How does a small helical protein hold on to a surface where aromatic rings lie among amides and charges of both signs? Covering the rings can pay, but every polar group taken out of water needs a new partner. That was the problem posed by our target, a CHAP domain-containing protein from Staphylococcus.

Target sequence: MKYNTYAKGQCTYYVFDRVKEDHHLISNQWGDAKYWANKAKKQGYTVNENPTKGSILHYPKGKHGHVAYVEQVNNDGSLIVSDMNFRKPYEITTRFVDVYQVDQFNYIHPKSNTDMT

Starting minibinder, 65 residues: MKKMTPEQFEKSMAISKAYFMQRMREAMEKNAKTGGSREELFREMEKVERTYENNQEWIFRLFLD

The two are predicted to dock like this:
């Protein structure tokens, strides 16, 4: 079982825990958010442009990038996501992501823990 | 990665503004209904405003990047 090594108060820390709560797995060694998609691809994770509930919204640009957890995919393709440090460290937000924003990101799909049993 | 067209940018900005106004109305209505303090209302309105400002900045980044 992997423990959370990401910096507390950051988006990476929150998403790691949220994925674990959903009984799925991602690495605790992917570093800053901006690196997550490439690191995931190299380790055999699916990374694509199609959001699903439980996938990770990934933005690679800026100093650190950003990640959010996809809580819900609406019928029109818009999302409800949750993240930390969208506004400030340690703050958890639940946000609406409209369909025009959705296309701007890639989505990392965690591996299921139930596939391990 | 796809790039926002000017039309998509304008639509996303309009949605963001409408959502902001909706969240502001909801904050004021909830506070009035529950008898909340003025301080509690100001805190909620500040959260709504800062989320809107951050979303506007985010949409600009998506359009310009």
């Amino acid at each position: 079982m992997k423990y959370n090594t990401y910096a507390k108060g950051q988006c990476t820390y929150y998403v790691f825990d949220r994925v674990k709560e959903d009984h799925h797995l991602i690495s605790n060694q992917w570093g800053d958010a901006k690196y997550w998609a490439n690191k995931a691809k190299k380790q055999g994770y699916t990374v694509n442009e199609n959001p699903t509930k439980g996938s990770i919204l990934h933005y690679p640009k800026g100093k650190h990038g950003h990640v959010a957890y996809v809580e819900q995919v609406n019928n029109d393709g818009s999302l409800i996501v949750s993240d930390m440090n969208f506004r400030k460290p340690y703050e958890i937000t639940t946000r609406f992501v409209d369909v025009y924003q959705v296309d701007q990101f890639n989505y990392i799909h965690p591996k299921s823990n139930t596939d391990m049993t | 990665m796809k790039k926002m067209t000017p039309e998509q940018f304008e639509k996303s900005m309009a949605i963001s503004k409408a959502y902001f106004m909706q969240r502001m109305r909801e904050a004021m209505e909830k506070n009035a209904k529950t008898g909340g303090s003025r301080e509690e209302l100001f805190r909620e309105m500040e959260k709504v405003e800062r989320t809107y400002e951050n979303n506007q900045e985010w949409i600009f980044r998506l359009f310009l990047d």

What each replacement did was inferred from a model's assessment of the predicted interface, so structures and outcomes alike were computed, not measured.

At the start, the binder's opening loop lay against target Y100, Q101, Q104 and F105. Helix 1 ran past target F96, D98 and Y100, and helix 2 stretched from target F86 and R87 to Y59 and F105. Each trial was made from, and compared with, the best design so far, which I'll call the baseline.

## Trial 1: R50W and N55L

Carrying R50W and N55L, the binder was predicted to underperform the baseline in binding the target. On helix 2, W50 rested against target R87, removing a close pairing of positive charges. But L55 could not keep the asparagine's hydrogen bond to target Q101, and only grazed the surface. That loss may have outweighed any relief, and neither replacement was kept.

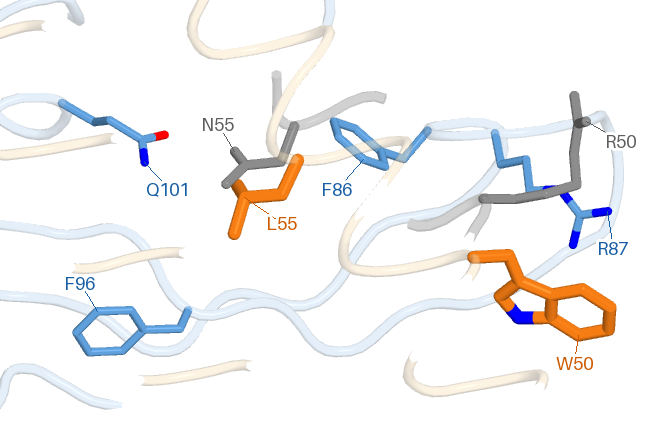
R50W and N55L, with old side chains in gray, new ones in orange, and target F86, R87, F96 and Q101 in blue. Each close-up shows one of several predicted models, with close polar atoms joined by dashes; the text counts only contacts that most of the models share.

## Trial 2: K3P and L62K

With K3P and L62K, the predicted affinity fell sharply, and the pair was dropped. The model could no longer place the binder reliably. K3, in the opening loop, had hardly met the target, whereas L62 on helix 2 had nestled among target Y59, Q101, Q104 and F105. Burying a charge there seemed the likelier problem, although proline could also have distorted the loop.

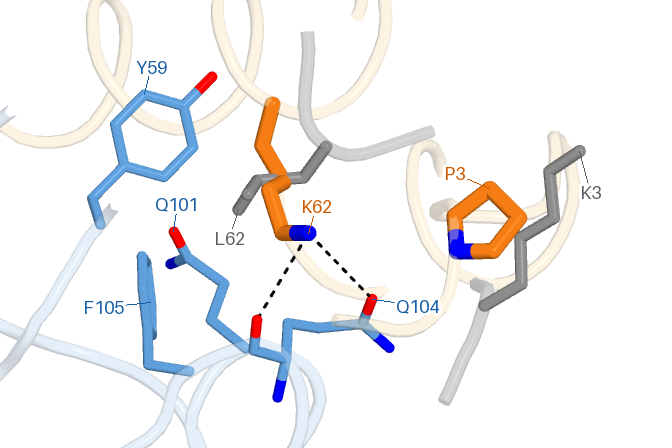
L62K and K3P, with target Y59, Q101, Q104 and F105.

## Trial 3: M4F and I15L

Honestly, the mutant with M4F and I15L looked like a wash in the prediction. F4 in the loop and L15 on helix 1 touched the same target residues as their predecessors. Elsewhere, gains and losses may have cancelled: binder K2 found a salt bridge with target E49, for instance, while binder N55 lost its hydrogen bond to target Q101. The starting design remained the baseline.

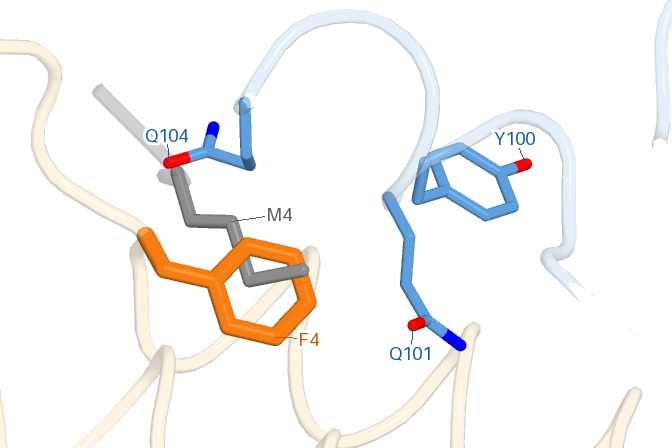
M4F beside target Y100, Q101 and Q104.

## Trial 4: M4F and W58M

The binder was changed by M4F and W58M, and what followed was enhanced predicted binding. F4 again lay against target Y100, Q101 and Q104. On helix 2, M58 kept the tryptophan's contacts with target Y59 and F105 and also reached F86, perhaps because a flexible chain fitted better among those rings. Binder E53 and N54 also gained polar links to target R87. The previous trial pointed toward W58M as the cause, without isolating it. Both replacements entered the baseline.

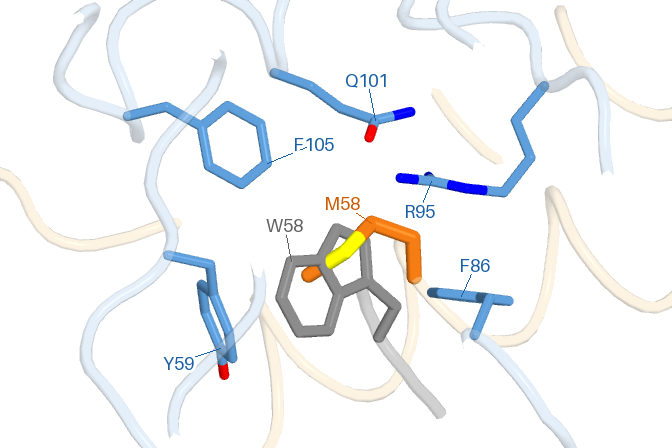
W58M among target Y59, F86, R95, Q101 and F105.

## Trial 5: Y19R, N54D and R61M

With Y19R, N54D and R61M, the binder was expected to bind about as tightly as before. R19 on helix 1 still leaned on target F96. On helix 2, D54 turned a hydrogen bond with target R87 into a salt bridge, while M61 gave up target F86, including a hydrogen bond to its backbone, and settled against target Y59. These trades may have balanced, and the baseline stood.

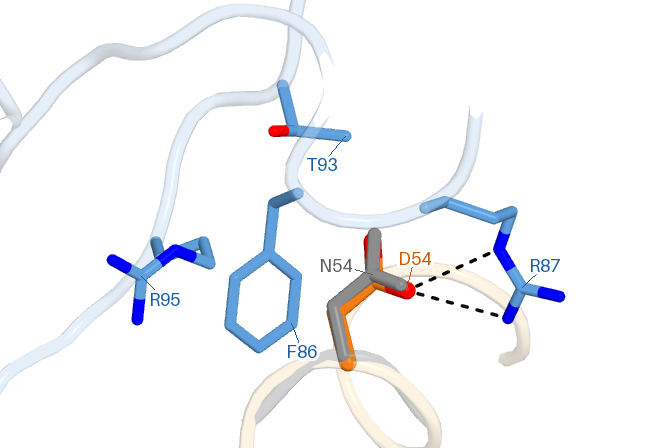
N54D near target F86, R87, T93 and R95.

## Trial 6: F4M, E53D and M58K

The binder carrying F4M, E53D and M58K fell far short of the baseline in predicted binding and was set aside. No dependable arrangement of the complex emerged, so we have only the old contacts to reason from. Methionine had been tolerated at binder position 4, and shortening E53 might have strained its salt bridge to target R87. My main suspect was K58, which brought a charge to the spot among target Y59, F86 and F105.

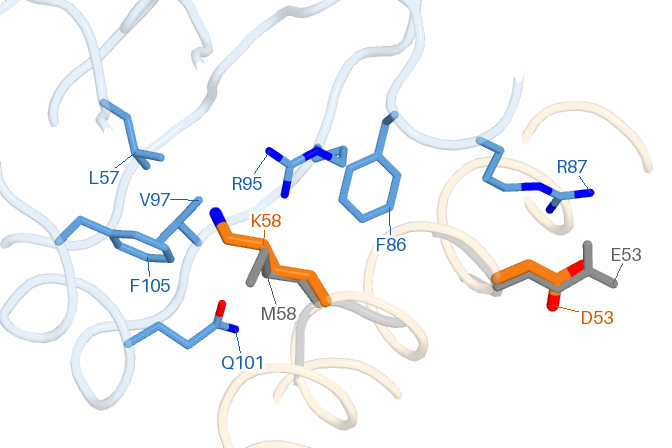
M58K and E53D, laid onto the earlier design's pose, with target residues including F86, R87 and F105.

## Trial 7: Q8K, I15L and R23Q

With Q8K, I15L and R23Q, all on helix 1, the computed affinity rose. K8 stayed against target Y100 and added a salt bridge to target D103. Lysine suits such a spot, with a hydrocarbon stem for the ring and a charged tip for the acid. L15 kept target D98 and Y100 but lost F96, and position 23 made no lasting contact either way. The salt bridge was a plausible explanation, though unproven, and all three replacements were carried forward.

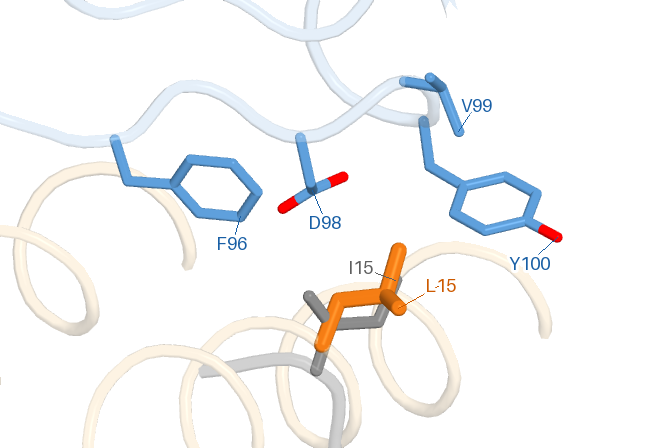
I15L beside target F96, D98, V99 and Y100.

## Trial 8: M1F and F4Q

Frankly, the mutant with M1F and F4Q looked like a step backward in the model. F1 spread across target Y59, P60, K61, Q104 and F105, where methionine had touched only Q104. Yet Q4 lost touch with target Q101, and binder K2 lost a salt bridge to target D103. A wider footprint at the tip apparently did not repay those losses along the loop, so the baseline stayed.

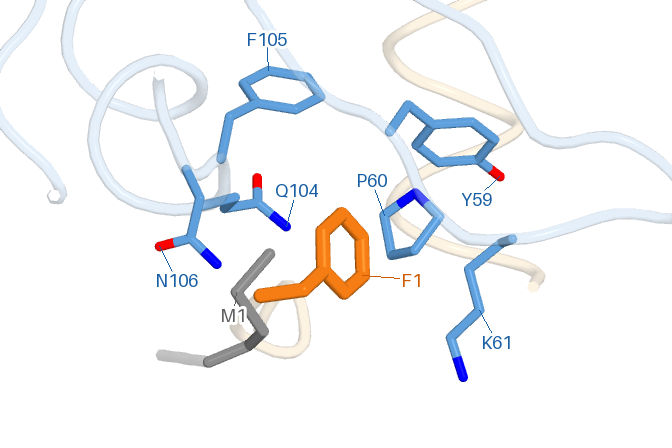
M1F with target Y59, P60, K61, Q104 and F105.

## Trial 9: N54W, N55Y and E57W

Helix 2 was changed by N54W, N55Y and E57W, and predicted binding was severely impaired. W54 met target F86 and R87 but left R95. Y55 lost the hydrogen bond that N55 by then made to the backbone of target F96, and W57 only brushed target F86. Binder R61 lost its hold on F86 too. Three bulky rings probably crowded a stretch better served by smaller polar groups, and none was retained.

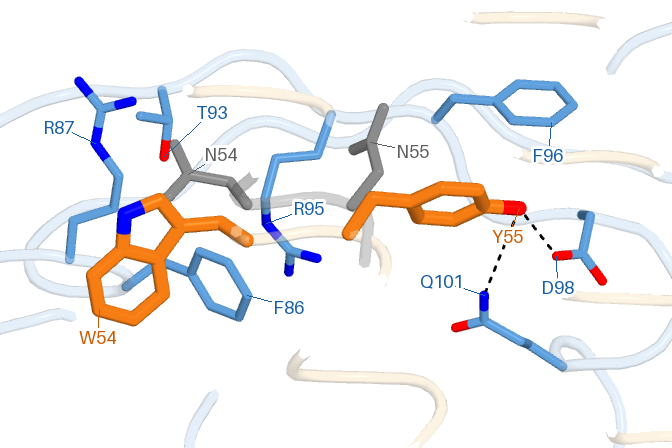
N54W and N55Y, with target residues including F86, R87, R95 and F96.

## Trial 10: M1A and F4H

With M1A and F4H, the binder was expected to bind less tightly. M1 had touched target Q104, and F4 both Q101 and Q104, but neither new residue kept a stable contact. Binder K2 again lost its salt bridge to target D103. Alanine's short reach and histidine's polarity may have loosened the loop, and both were discarded.

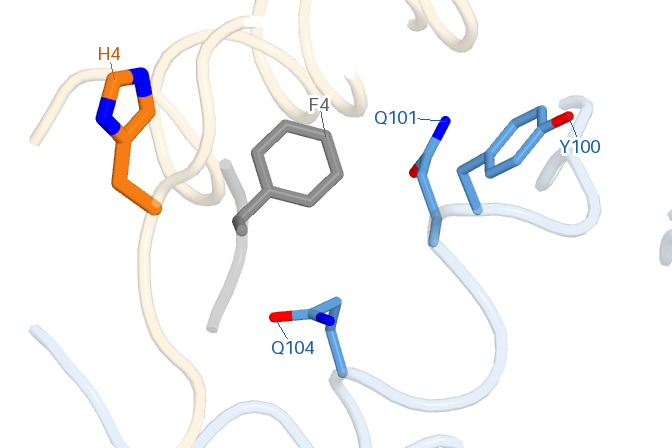
F4H with target Y100, Q101 and Q104.

## Trial 11: L15I and N54D

Carrying L15I and N54D, the binder roughly matched the baseline in modelled binding. I15 regained target F96, and D54 again formed a salt bridge with target R87. However, binder R50 now sat close to that same arginine, so repulsion may have offset the attraction. As in trial 5, this salt bridge came with no net gain, and the baseline was unchanged.

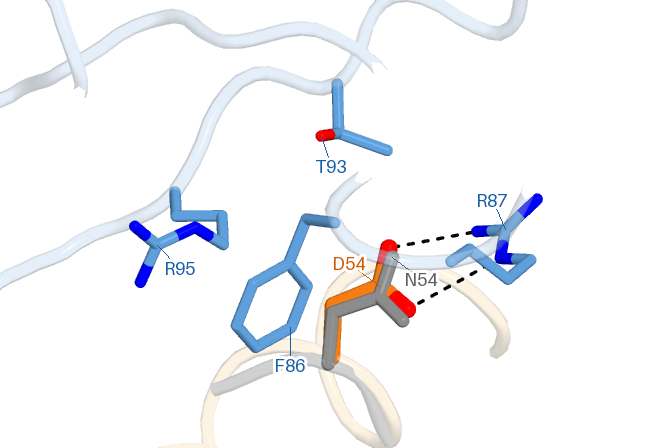
N54D alongside target F86, R87, T93 and R95.

## Trial 12: F4Q and R61L

With F4Q and R61L, the predicted affinity fell. Q4 hydrogen-bonded to target Q104 but no longer covered Q101. On helix 2, L61 scarcely reached target Y59, whereas arginine had lain against target F86 and bonded to its backbone, a bond leucine's side chain cannot make. Either loss could have outweighed the loop's new hydrogen bonds, and the pair was left behind.

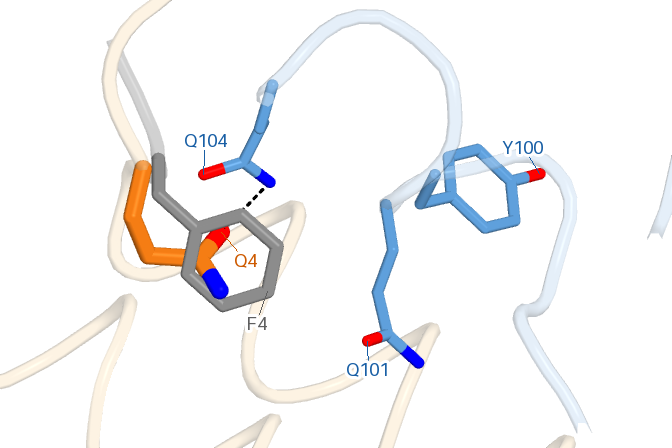
F4Q near target Y100, Q101 and Q104.

## Trial 13: K2S and Y19A

Honestly, the K2S and Y19A mutant looked like a setback for predicted binding. In the loop, S2 offered target D103 a hydrogen bond in place of a salt bridge. On helix 1, A19 was too short to reach target I80 and F96, which the tyrosine had covered. Weaker charge pairing and lost nonpolar contact were both reasonable explanations, and neither replacement went forward.

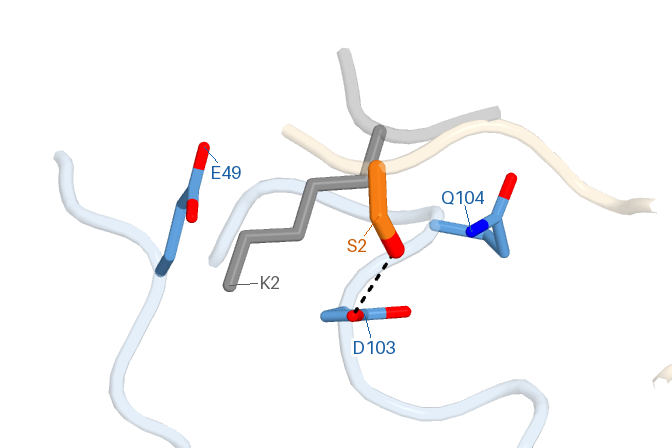
K2S with target E49, D103 and Q104.

## Trial 14: K8M and R61Q

The binder was changed by K8M and R61Q, and what followed was weaker computed binding. M8 still lay on target Y100 but had no charge to pair with target D103. Q61, like leucine before it, lost the arginine's contact with target F86 and its backbone. Both long, basic side chains may have mattered, though their shares could not be separated. The baseline kept K8 and R61.

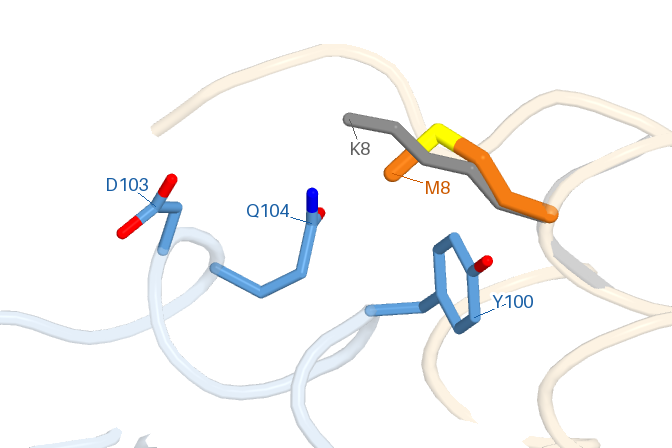
K8M beside target Y100, D103 and Q104.

## Trial 15: E10K and S16A

With E10K and S16A, the binder was expected to bind more tightly. Neither helix 1 position made a persistent contact with the target, before or after, so the contacts did not explain this result. Alanine favors helices more than serine does, and the charge reversal might have acted at a distance, but those are guesses. Both replacements joined the baseline.

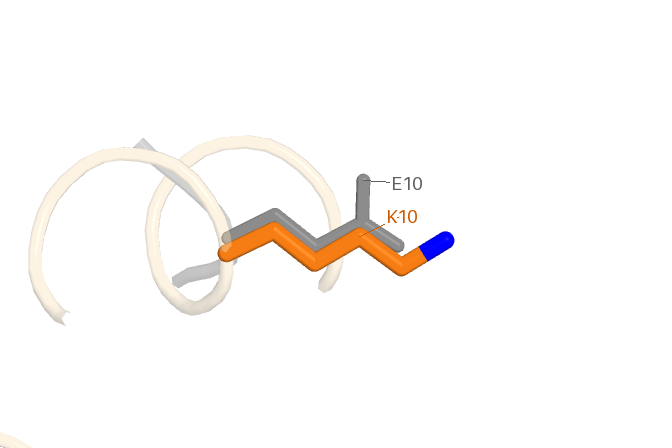
E10K, with no target residue near enough to be drawn.

## Trial 16: K3R and E53Y

Carrying K3R and E53Y, the binder was about level with the baseline in predicted binding. R3 in the loop only skimmed target Q104, as lysine had. On helix 2, E53 had been bonding to target R87 through its own backbone, while Y53 lay against that arginine and hydrogen-bonded to it. This seemed an even exchange, and neither replacement was adopted.

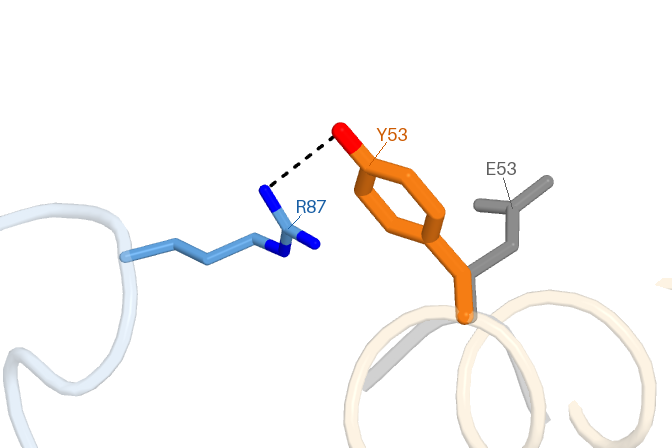
E53Y beside target R87.

## What the predictions favored

The best design came from trial 15 and carried M4F, Q8K, E10K, I15L, S16A, R23Q and W58M. It was predicted to bind far better than the starting design, with a confidently modelled interface.

Final sequence: MKKFTPEKFKKSMALAKAYFMQQMREAMEKNAKTGGSREELFREMEKVERTYENNQEMIFRLFLD

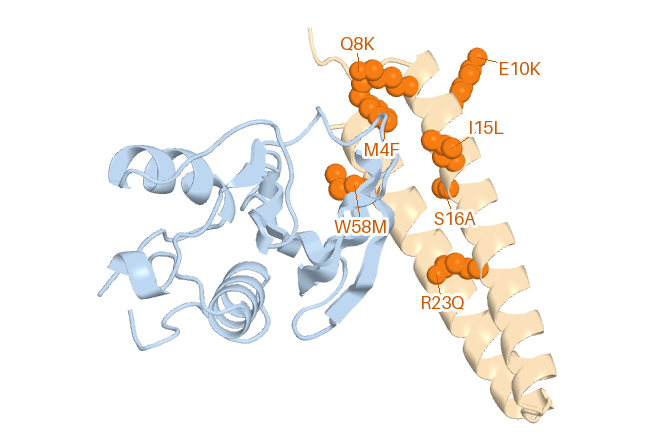
The whole final complex, with the target in pale blue, the binder in pale orange, and side chains that differ from the start as orange spheres.

So what did this target want? Because replacements came in groups, the lessons for single positions are inferences. On helix 2, the predictions favored nonpolar M58 and L62 against target Y59 and F105. Around them they favored compact polar residues at binder positions 54 and 55, facing target R87 and the backbone of F96, and an arginine at 61 reaching the backbone of target F86.

In the loop and helix 1, they favored F4 over target Q101 and Q104, and lysines at 2 and 8 near the target's acidic E49 and D103. Leucine or isoleucine served at binder position 15, beside target Y100, and position 19 seemed to need enough length to reach target F96. Binder K10 and A16 helped as a pair, away from the interface.

The designs that fared worst in the predictions included lysine at binder position 58 or 62, or large rings at 54, 55 and 57 together. Those with a polar residue at 4 also fell behind, even when they gained contacts elsewhere.